# Designing a nanobody against the UPF0102 protein EYC68_19600

## The target and its site

The target is EYC68_19600, a protein from a Chloroflexota bacterium; UPF labels mark families whose function was uncharacterized when named. The structures here are modelled, not measured, and every effect reported below rests on how a structure prediction model scores the interface.

Target sequence: MATNTHARKNFGDSAERLAALHLEQNGYQILARNVRTRYGEIDLVAQDADGLAFVEVKARRTRNHGAPEEALTPRKQLKLVQLGDTFIAEHELFHDKAWRIDVVAIELDKTGKLIRVEIIKNAVQM

The site combines a greasy helical face (Leu78, Val81, Gln82, Asp85, Ile88, Ala89) with a loop running from Phe94 to Ala98. Trp99 follows on a strand, and Asp50 and the chain's last residue, Met126, lie nearby.

The binder is a nanobody, numbered sequentially along the chain shown.

Starting binder sequence: QVQLVESGGGLVQAEGSLRLSCLVSGDIFEYYSLGWYRQAPGKQREFVARILSLGKTIYADSVRGRFTISKDNSKKTLYLQMGSLQPEDTAVYYCRLVQGKSYWGQGTQVTVSS

Here is the predicted structure of the unmutated complex.
């Protein structure tokens, strides 16, 4: 298969598309992307058999520093909860829905080659 | 793991009041939303009220203005203050917590007599 060298683009948008594809392959339905609220943006809103998930996409080129997605700071965790609450409050269809925070971790090597894609379910602990 | 224990149900006359409590054990934190659901005999379980982690409350239309949901984070307890009770409020009431999967309490019976 030939590659299109002139169509290579910024990897940030590609990382979110890769995350969405991986989620769909793992039983999620993508409901919305890049949802803006007055308090920030939700990367992906998705649903699986276990319910509604607000998904944070984390892409890194290397793991040399050893700070993967499991190390969401308390500040980031609180912000994700606030975004989830805001989404629920603004969307009547979801008023009675349980929700969680999932992370999709995308790791690339220094040349940009995909190393792994991992879904971290329920990444904000109770 | 996480356990939810409802209490405060009982028999009450129409127009009466009752307060339900739900004690949540384990590492429950104030960021997740908590809610009350109910199931009357022969009916589907239905949503009653929810308090979001930031404190916003949401009510089913059938209970709005009559019921008040609240929580006390220091006591890890969710409350439902029910007023102006009617016979159609008769049901088993369940509290619910979300953490990956939904966690449900055992339920407490509320019976409203005419």
């Amino acid at each position: 298969m030939a590659t299109n060298t002139h169509a290579r683009k910024n990897f940030g948008d590609s990382a979110e598309r890769l995350a969405a594809l991986h989620l769909e392959q793992n039983g999620y339905q993508i409901l919305a992307r890049n949802v803006r609220t007055r308090y920030g943006e939700i990367d992906l809103v998705a649903q699986d058999a276990d319910g509604l998930a607000f998904v944070e996409v984390k892409a890194r080129r290397t793991r040399n520093h050893g700070a993967p997605e499991e190390a969401l700071t308390p500040r980031k965790q609180l912000k994700l909860v606030q975004l989830g609450d805001t989404f629920i409050a603004e969307h009547e269809l979801f008023h009675d829905k349980a929700w969680r925070i999932d992370v999709v971790a995308i790791e690339l090597d220094k040349t940009g080659k995909l190393i792994r894609v991992e879904i971290i379910k329920n990444a904000v602990q109770m | 793991q996480v356990q939810l224990v409802e209490s405060g149900g009982g028999l009450v006359q129409a127009e009466g009041s009752l307060r339900l409590s739900c004690l949540v054990s384990g590492d429950i934190f104030e960021y997740y939303s908590l809610g009350w659901y109910r199931q009357a005999p022969g009916k589907q379980r239905e949503f009653v009220a929810r308090i979001l982690s930031l404190g916003k409350t949401i009510y089913a239309d059938s209970v709005r203005g009559r019921f008040t949901i609240s929580k006390d984070n220091s006591k890890k307890t969710l409350y439902l203050q029910m007023g102006s009770l009617q016979p159609e409020d008769t049901a088993v009431y369940y509290c619910r917590l979300v953490q990956g999967k939904s966690y449900w309490g055992q339920g407490t019976q509320v019976t409203v007599s005419s």

In the starting model, CDR2 covers the helices: Leu52 packs on Asp85, Ile88 and Ala89, and Leu54 on Gln82. The side chain of Arg50 hydrogen-bonds to the backbone of His95 and Lys97. CDR1 reaches Leu78 and Met126, while CDR3 touches Ala98 and Met126.

## Round 1: Ile58Leu and Gly100Arg

With Ile58Leu in CDR2 and Gly100Arg in CDR3, the design ranks far lower than the start, which remains the best design so far. Before the change, Ile58 packs on the target's His95, and Gly100 lies lightly against the target's Arg100 and Asn122. Afterwards the model settles on no binding arrangement it trusts. One plausible reason is that the new arginine brings positive charge and bulk close to the target's own Arg100, but the pair can't be separated.

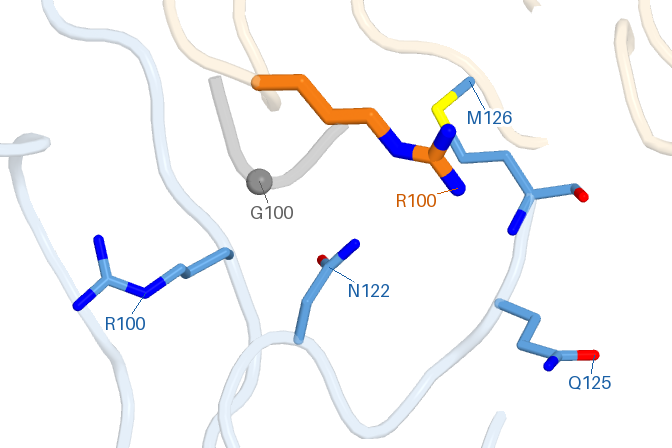
Close-up of Gly100Arg, with the old side chain gray, the new one orange and target residues Arg100, Asn122, Gln125 and Met126 blue. In every panel, a dashed line is a polar contact in that particular model; a bond that most other predictions lack is treated as absent in the text.

## Round 2: Phe29Ser and Ser33Ile

These two CDR1 mutations, Phe29Ser and Ser33Ile, are together predicted to impair binding severely, so neither is kept. Neither original residue holds a lasting contact with the target, and the variant has no trustworthy pose to compare. The loss may come from within the binder, since Phe29Ser removes a large hydrophobic side chain that could support the loop. The contacts themselves don't settle it.

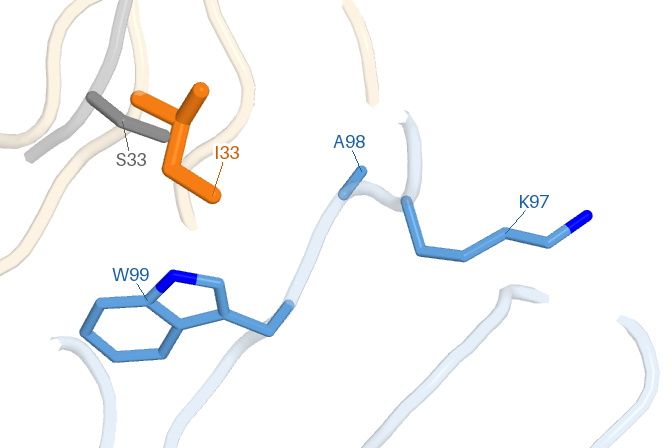
Close-up of Ser33Ile, with target residues Lys97, Ala98 and Trp99.

## Round 3: Asp27Leu and Val98Phe

Asp27Leu in CDR1 and Val98Phe in CDR3 make the design more likely to bind, by the model, and both carry forward. Leu27 now grazes Met126, where Asp27 had no steady contact. Phe98 still packs on Ala98, as Val98 did, and its backbone pairs with that of the target's Trp99. Elsewhere, Ile28 gains a backbone pairing with Met126, and Tyr31 packs there too. Greasier side chains plausibly suit these surfaces, though the two contributions remain unseparated.

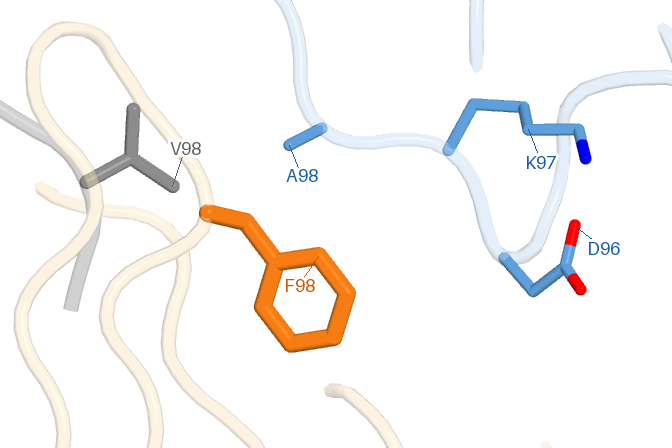
Close-up of Val98Phe, with target residues Asp96, Lys97 and Ala98.

## Round 4: Leu54Val

Leu54Val, alone in CDR2, leaves predicted affinity about where it was, and the best design so far keeps its leucine. Leu54 packs on the target's Gln82; Val54 does the same and also reaches Asp85. Both side chains are hydrophobic and similar in size, which probably explains the near tie.

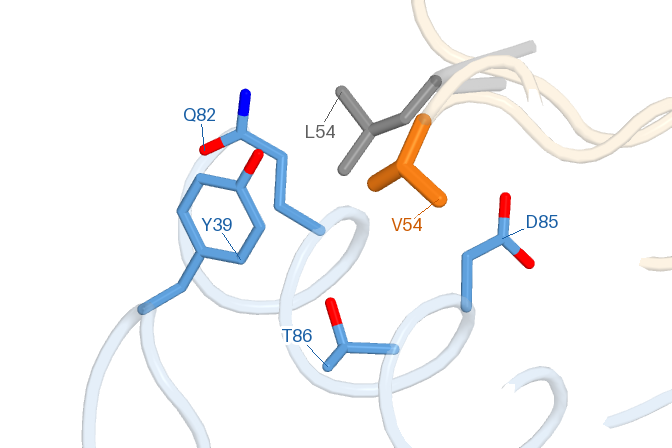
Close-up of Leu54Val, with target residues Tyr39, Gln82, Asp85 and Thr86.

## Round 5: Ser53Val

Ser53Val, also made alone in CDR2, is predicted to improve binding and becomes part of the best design so far. Ser53 bonds to Asp85 through both its backbone and its side chain. Val53 keeps the backbone bond, gives up the side-chain one, and packs on Val81 and Asp85. Nearby, Leu52 still packs on Ile88, and Lys56 gains a side-chain bond to the backbone of Ala89, while Leu54 loses its packing on Gln82. The likely gain is hydrophobic contact with Val81 at no cost to the backbone bond.

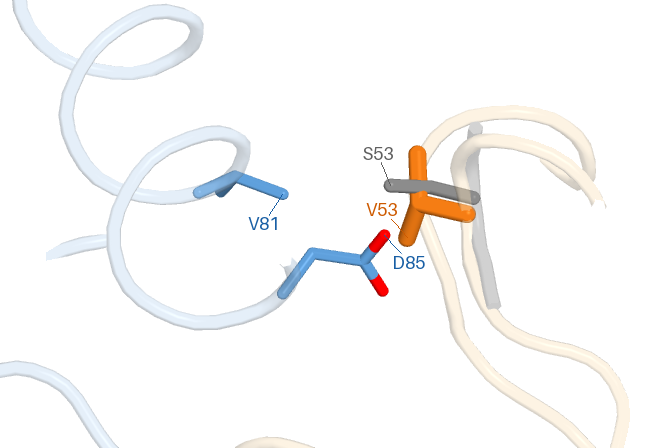
Close-up of Ser53Val, with target residues Val81 and Asp85.

## Round 6: Val53Pro and Phe98Ile

Combining Val53Pro in CDR2 with Phe98Ile in CDR3 sends the design far down the ranking, and both are dropped. Val53 had packed on Val81 and Asp85 with its backbone bonded to Asp85; Phe98 had packed on Ala98 and paired with Trp99. The model offers no dependable replacement pose. Proline restricts the backbone, a plausible problem at a position that bonds through its backbone, but Phe98Ile may share the blame.

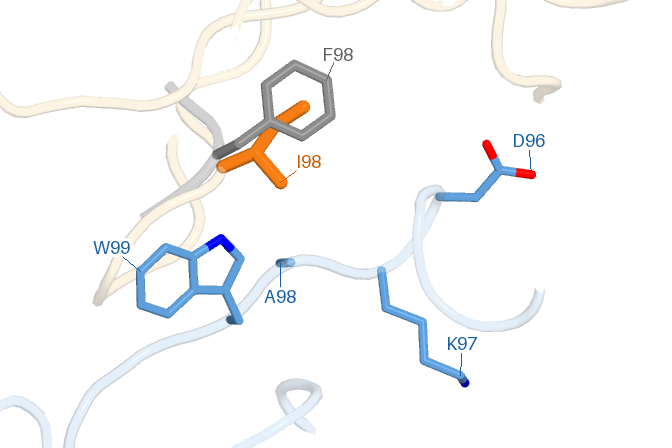
Close-up of Phe98Ile, with target residues Asp96, Lys97, Ala98 and Trp99.

## Round 7: Tyr32Asn and Arg96Gly

Tyr32Asn in CDR1 and Arg96Gly at the start of CDR3 raise predicted affinity, and both are carried forward. That is surprising from the contacts. Tyr32 packs on Met126 and bonds to its backbone, whereas Asn32 only brushes Gln125 and Met126. Arg96 had a slight touch on Ala98, and Gly96 has none. The one new contact is a bond from the backbone of Lys101 to Gln125, which seems too little to explain the improvement.

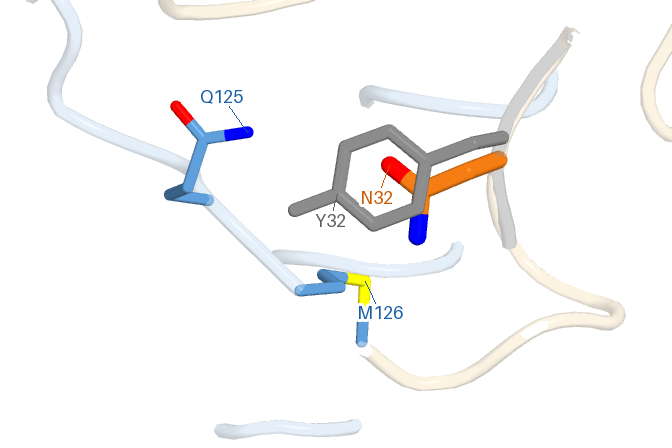
Close-up of Tyr32Asn, with target residues Gln125 and Met126.

## Round 8: Ser33Ala and Leu54Tyr

Ser33Ala in CDR1 and Leu54Tyr in CDR2 together make the design far less likely to bind, by the model, and it is set aside. Position 33 grazes Asp85 either way. Leu54 packs on the target's Tyr39 with its backbone bonded to Asp85; Tyr54 packs on Gln82 instead and loses that bond. The whole pose shifts, and Arg50 no longer bonds to the backbone of Lys97. Tyrosine's extra bulk may be what displaces the loop.

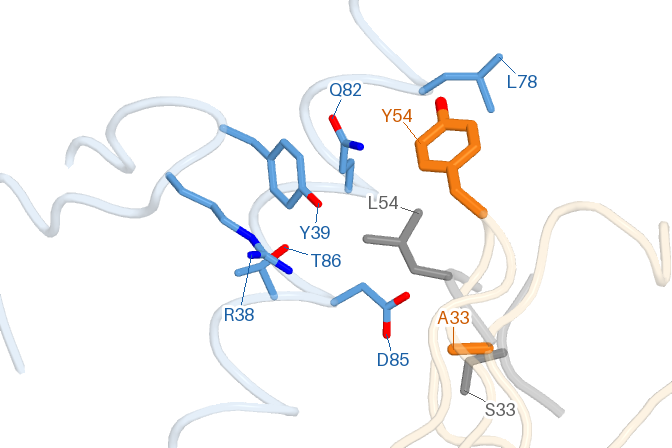
Close-up of Leu54Tyr and Ser33Ala, with target residues Arg38, Tyr39, Leu78, Gln82, Asp85 and Thr86.

## Round 9: Leu52Ile and Gly100Gln

Predicted affinity decreases sharply with Leu52Ile in CDR2 and Gly100Gln in CDR3, so the best design so far stands. Leu52 packs on Asp85, Ile88 and Ala89, but Ile52 keeps only Asp85. Gly100 gives up its backbone pairing with Trp99, and Gln100 packs on Gln125 instead. Arg50 gains a salt bridge with Asp85, yet the backbone bond from Leu54 to Asp85 disappears. The branched isoleucine probably fits the helices less well than leucine.

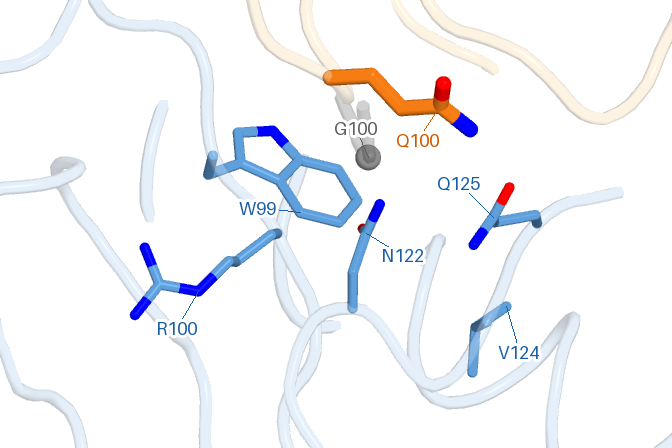
Close-up of Gly100Gln, with target residues Trp99, Arg100, Asn122, Val124 and Gln125.

## Round 10: Arg50Met and Leu52Phe

Arg50Met and Leu52Phe, both in CDR2, are predicted to weaken binding greatly when made together, and neither is retained. Arg50 had bonded to the backbone of His95 and Lys97, which methionine's side chain cannot replace. In the new model the binder moves to another patch: Met50 skims the target's Leu31, and Phe52 packs on Gln29, Leu31 and Gln47. Losing arginine's polar anchor is a likely contributor.

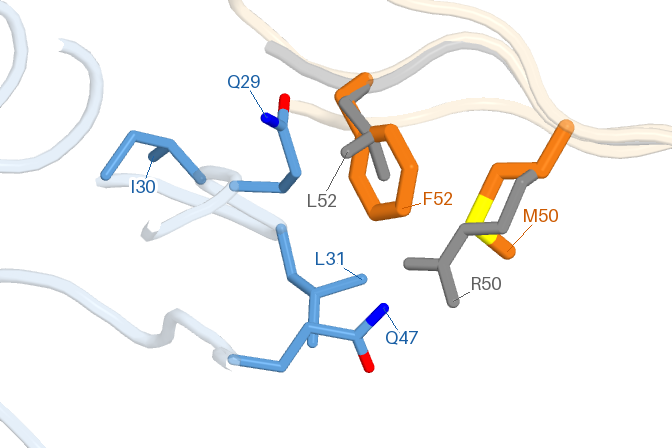
Close-up of Leu52Phe and Arg50Met, with target residues Gln29, Ile30, Leu31 and Gln47.

## Round 11: Leu52Ile and Phe98His

Pairing Leu52Ile with Phe98His in CDR3 drops the design far below the best so far, which is left unchanged. Leu52 had covered Asp85, Ile88 and Ala89, and Phe98 had packed on Ala98 and paired with Trp99. No reliable pose shows what replaces them. Histidine is more polar than phenylalanine, which may suit Ala98 less, but either mutation could be responsible.

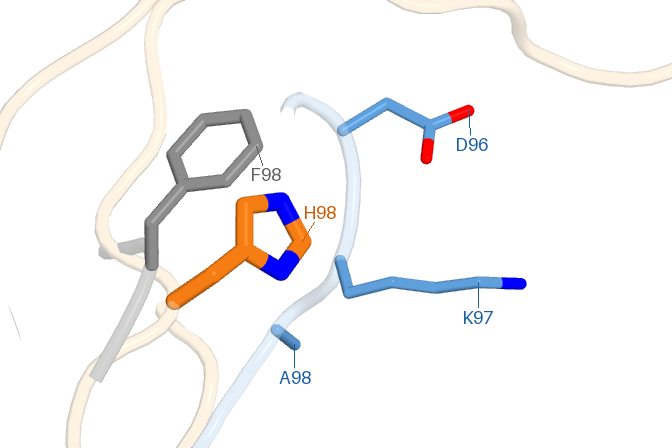
Close-up of Phe98His, with target residues Asp96, Lys97 and Ala98.

## Round 12: Phe29Gly and Tyr31Met

With Phe29Gly and Tyr31Met in CDR1, the design is predicted to bind more tightly, and both mutations join the best design so far. Position 29 has no steady contact before or after. Tyr31 had packed on Leu78 and Met126, while Met31 touches nothing lastingly. The pose shifts: the side chain of Asn32 now bonds to the backbone of Met126, and Tyr37 packs on His95 and bonds to its backbone. Ile28 loses its hold on Met126. The new polar contacts may outweigh what CDR1 gives up.

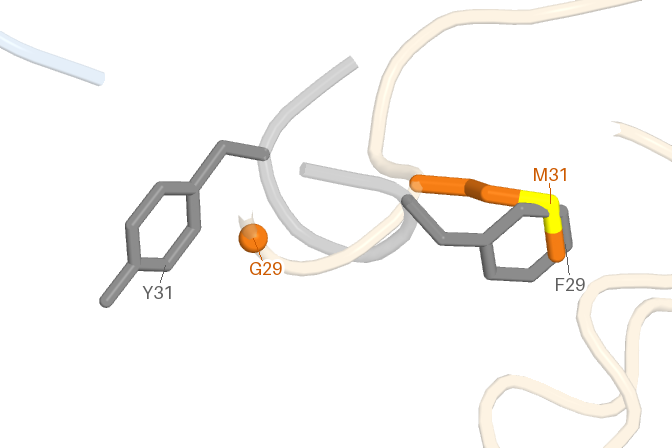
Close-up of Tyr31Met and Phe29Gly, where no target residue is close enough to be drawn.

## Round 13: Phe98Pro and Gly100Asp

Phe98Pro and Gly100Asp, both in CDR3, leave the design ranked far lower, so they go no further. Pro98 still packs on Asp96, Lys97 and Ala98, just as Phe98 does. Gly100 lightly touches Asp50 and Ala98, and Asp100 has no steady contact. Tyr37 also loses its packing and bond at His95. Adding negative charge near the target's Asp50 is a plausible fault, though proline's effect on the loop can't be excluded.

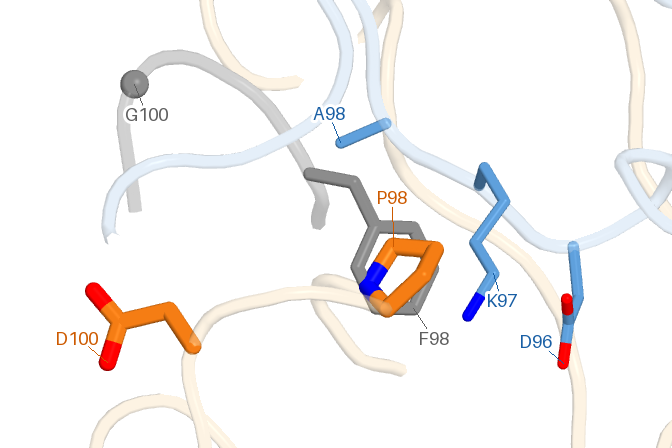
Close-up of Phe98Pro and Gly100Asp, with target residues Asp96, Lys97 and Ala98.

## Round 14: Leu52Phe

Leu52Phe, this time by itself, is predicted to impair binding badly, and leucine stays. Phe52 keeps the packing on Asp85 and Ile88 and even adds Ala89, while Arg50 loses its packing on Ile88. The contact count alone would not foretell so large a drop. Perhaps the bulkier ring crowds its neighbors.

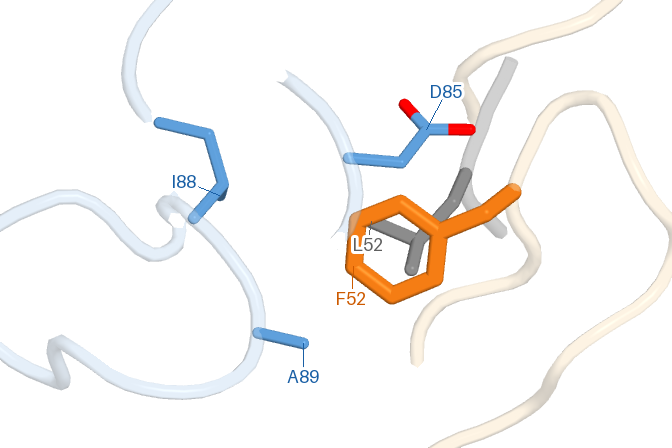
Close-up of Leu52Phe, with target residues Asp85, Ile88 and Ala89.

## Round 15: Ser102Gly

Ser102Gly, a lone mutation in CDR3, ranks lower than the best design so far and is not adopted. Ser102 lightly touches Asp96 and Ala98; Gly102 reaches only Ala98. Tyr37 loses its contacts with His95, and Phe98 no longer packs on Lys97. Glycine's greater flexibility may loosen the loop.

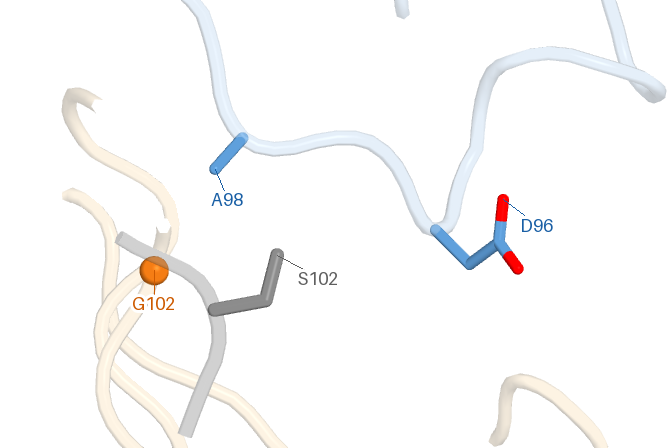
Close-up of Ser102Gly, with target residues Asp96 and Ala98.

## Round 16: Leu52Val and Leu54Ala

Shrinking two CDR2 side chains at once, Leu52Val and Leu54Ala, makes binding far less likely by the model, and both leucines remain. Val52 keeps Asp85 but loses Ile88. Ala54 retains the backbone bond to Asp85 but loses all the packing on Leu78, Val81 and Gln82. Less hydrophobic surface on the helices is the probable reason, with the two shares unknown.

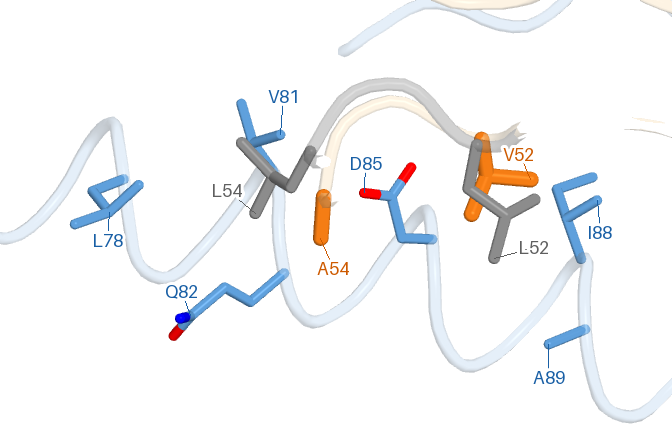
Close-up of Leu54Ala and Leu52Val, with target residues Leu78, Val81, Gln82, Asp85, Ile88 and Ala89.

## The best design overall

The best design is the one reached with Phe29Gly and Tyr31Met. It also carries Asp27Leu, Val98Phe, Ser53Val, Tyr32Asn and Arg96Gly, and it ranks far higher than the start.

Final binder sequence: QVQLVESGGGLVQAEGSLRLSCLVSGLIGEMNSLGWYRQAPGKQREFVARILVLGKTIYADSVRGRFTISKDNSKKTLYLQMGSLQPEDTAVYYCGLFQGKSYWGQGTQVTVSS

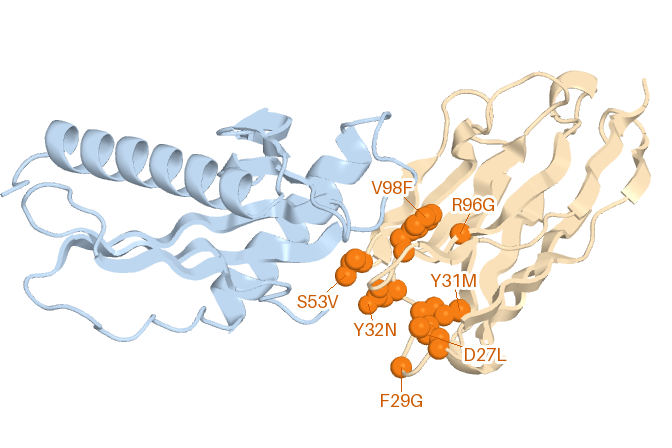
The whole final complex, with the target pale blue, the binder pale orange and the side chains that differ from the start shown as orange spheres.

## What this target wants from a binder

The predictions favor a hydrophobic CDR2 against the helices. Position 52 wants leucine: phenylalanine fails alone, and isoleucine and valine fail in pairs. Position 54 accepts leucine or valine about equally, at least in an earlier background, while tyrosine and alanine appear only in failing pairs. Valine at 53 beats serine, adding packing while its backbone holds Asp85; proline there is doubtful.

The loop from His95 to Ala98 favors polar anchors beside an aromatic. Arg50 is best kept, though its only replacement came with Leu52Phe. Tyr37, Arg45 and Phe47 also contact this loop in the final model, Arg45 through a salt bridge with Asp96, but none of them was varied. Phenylalanine at 98 is the favored choice, although every test of that position came in a pair.

Elsewhere in CDR3, keep Ser102 over glycine, and treat substitutions at Gly100 warily: arginine, glutamine and aspartate all sit in failing pairs. In CDR1, Asn32 can bond to the backbone of Met126, and large side chains at 29 and 31 seem dispensable in this background, though Phe29Ser failed alongside Ser33Ile in an earlier one.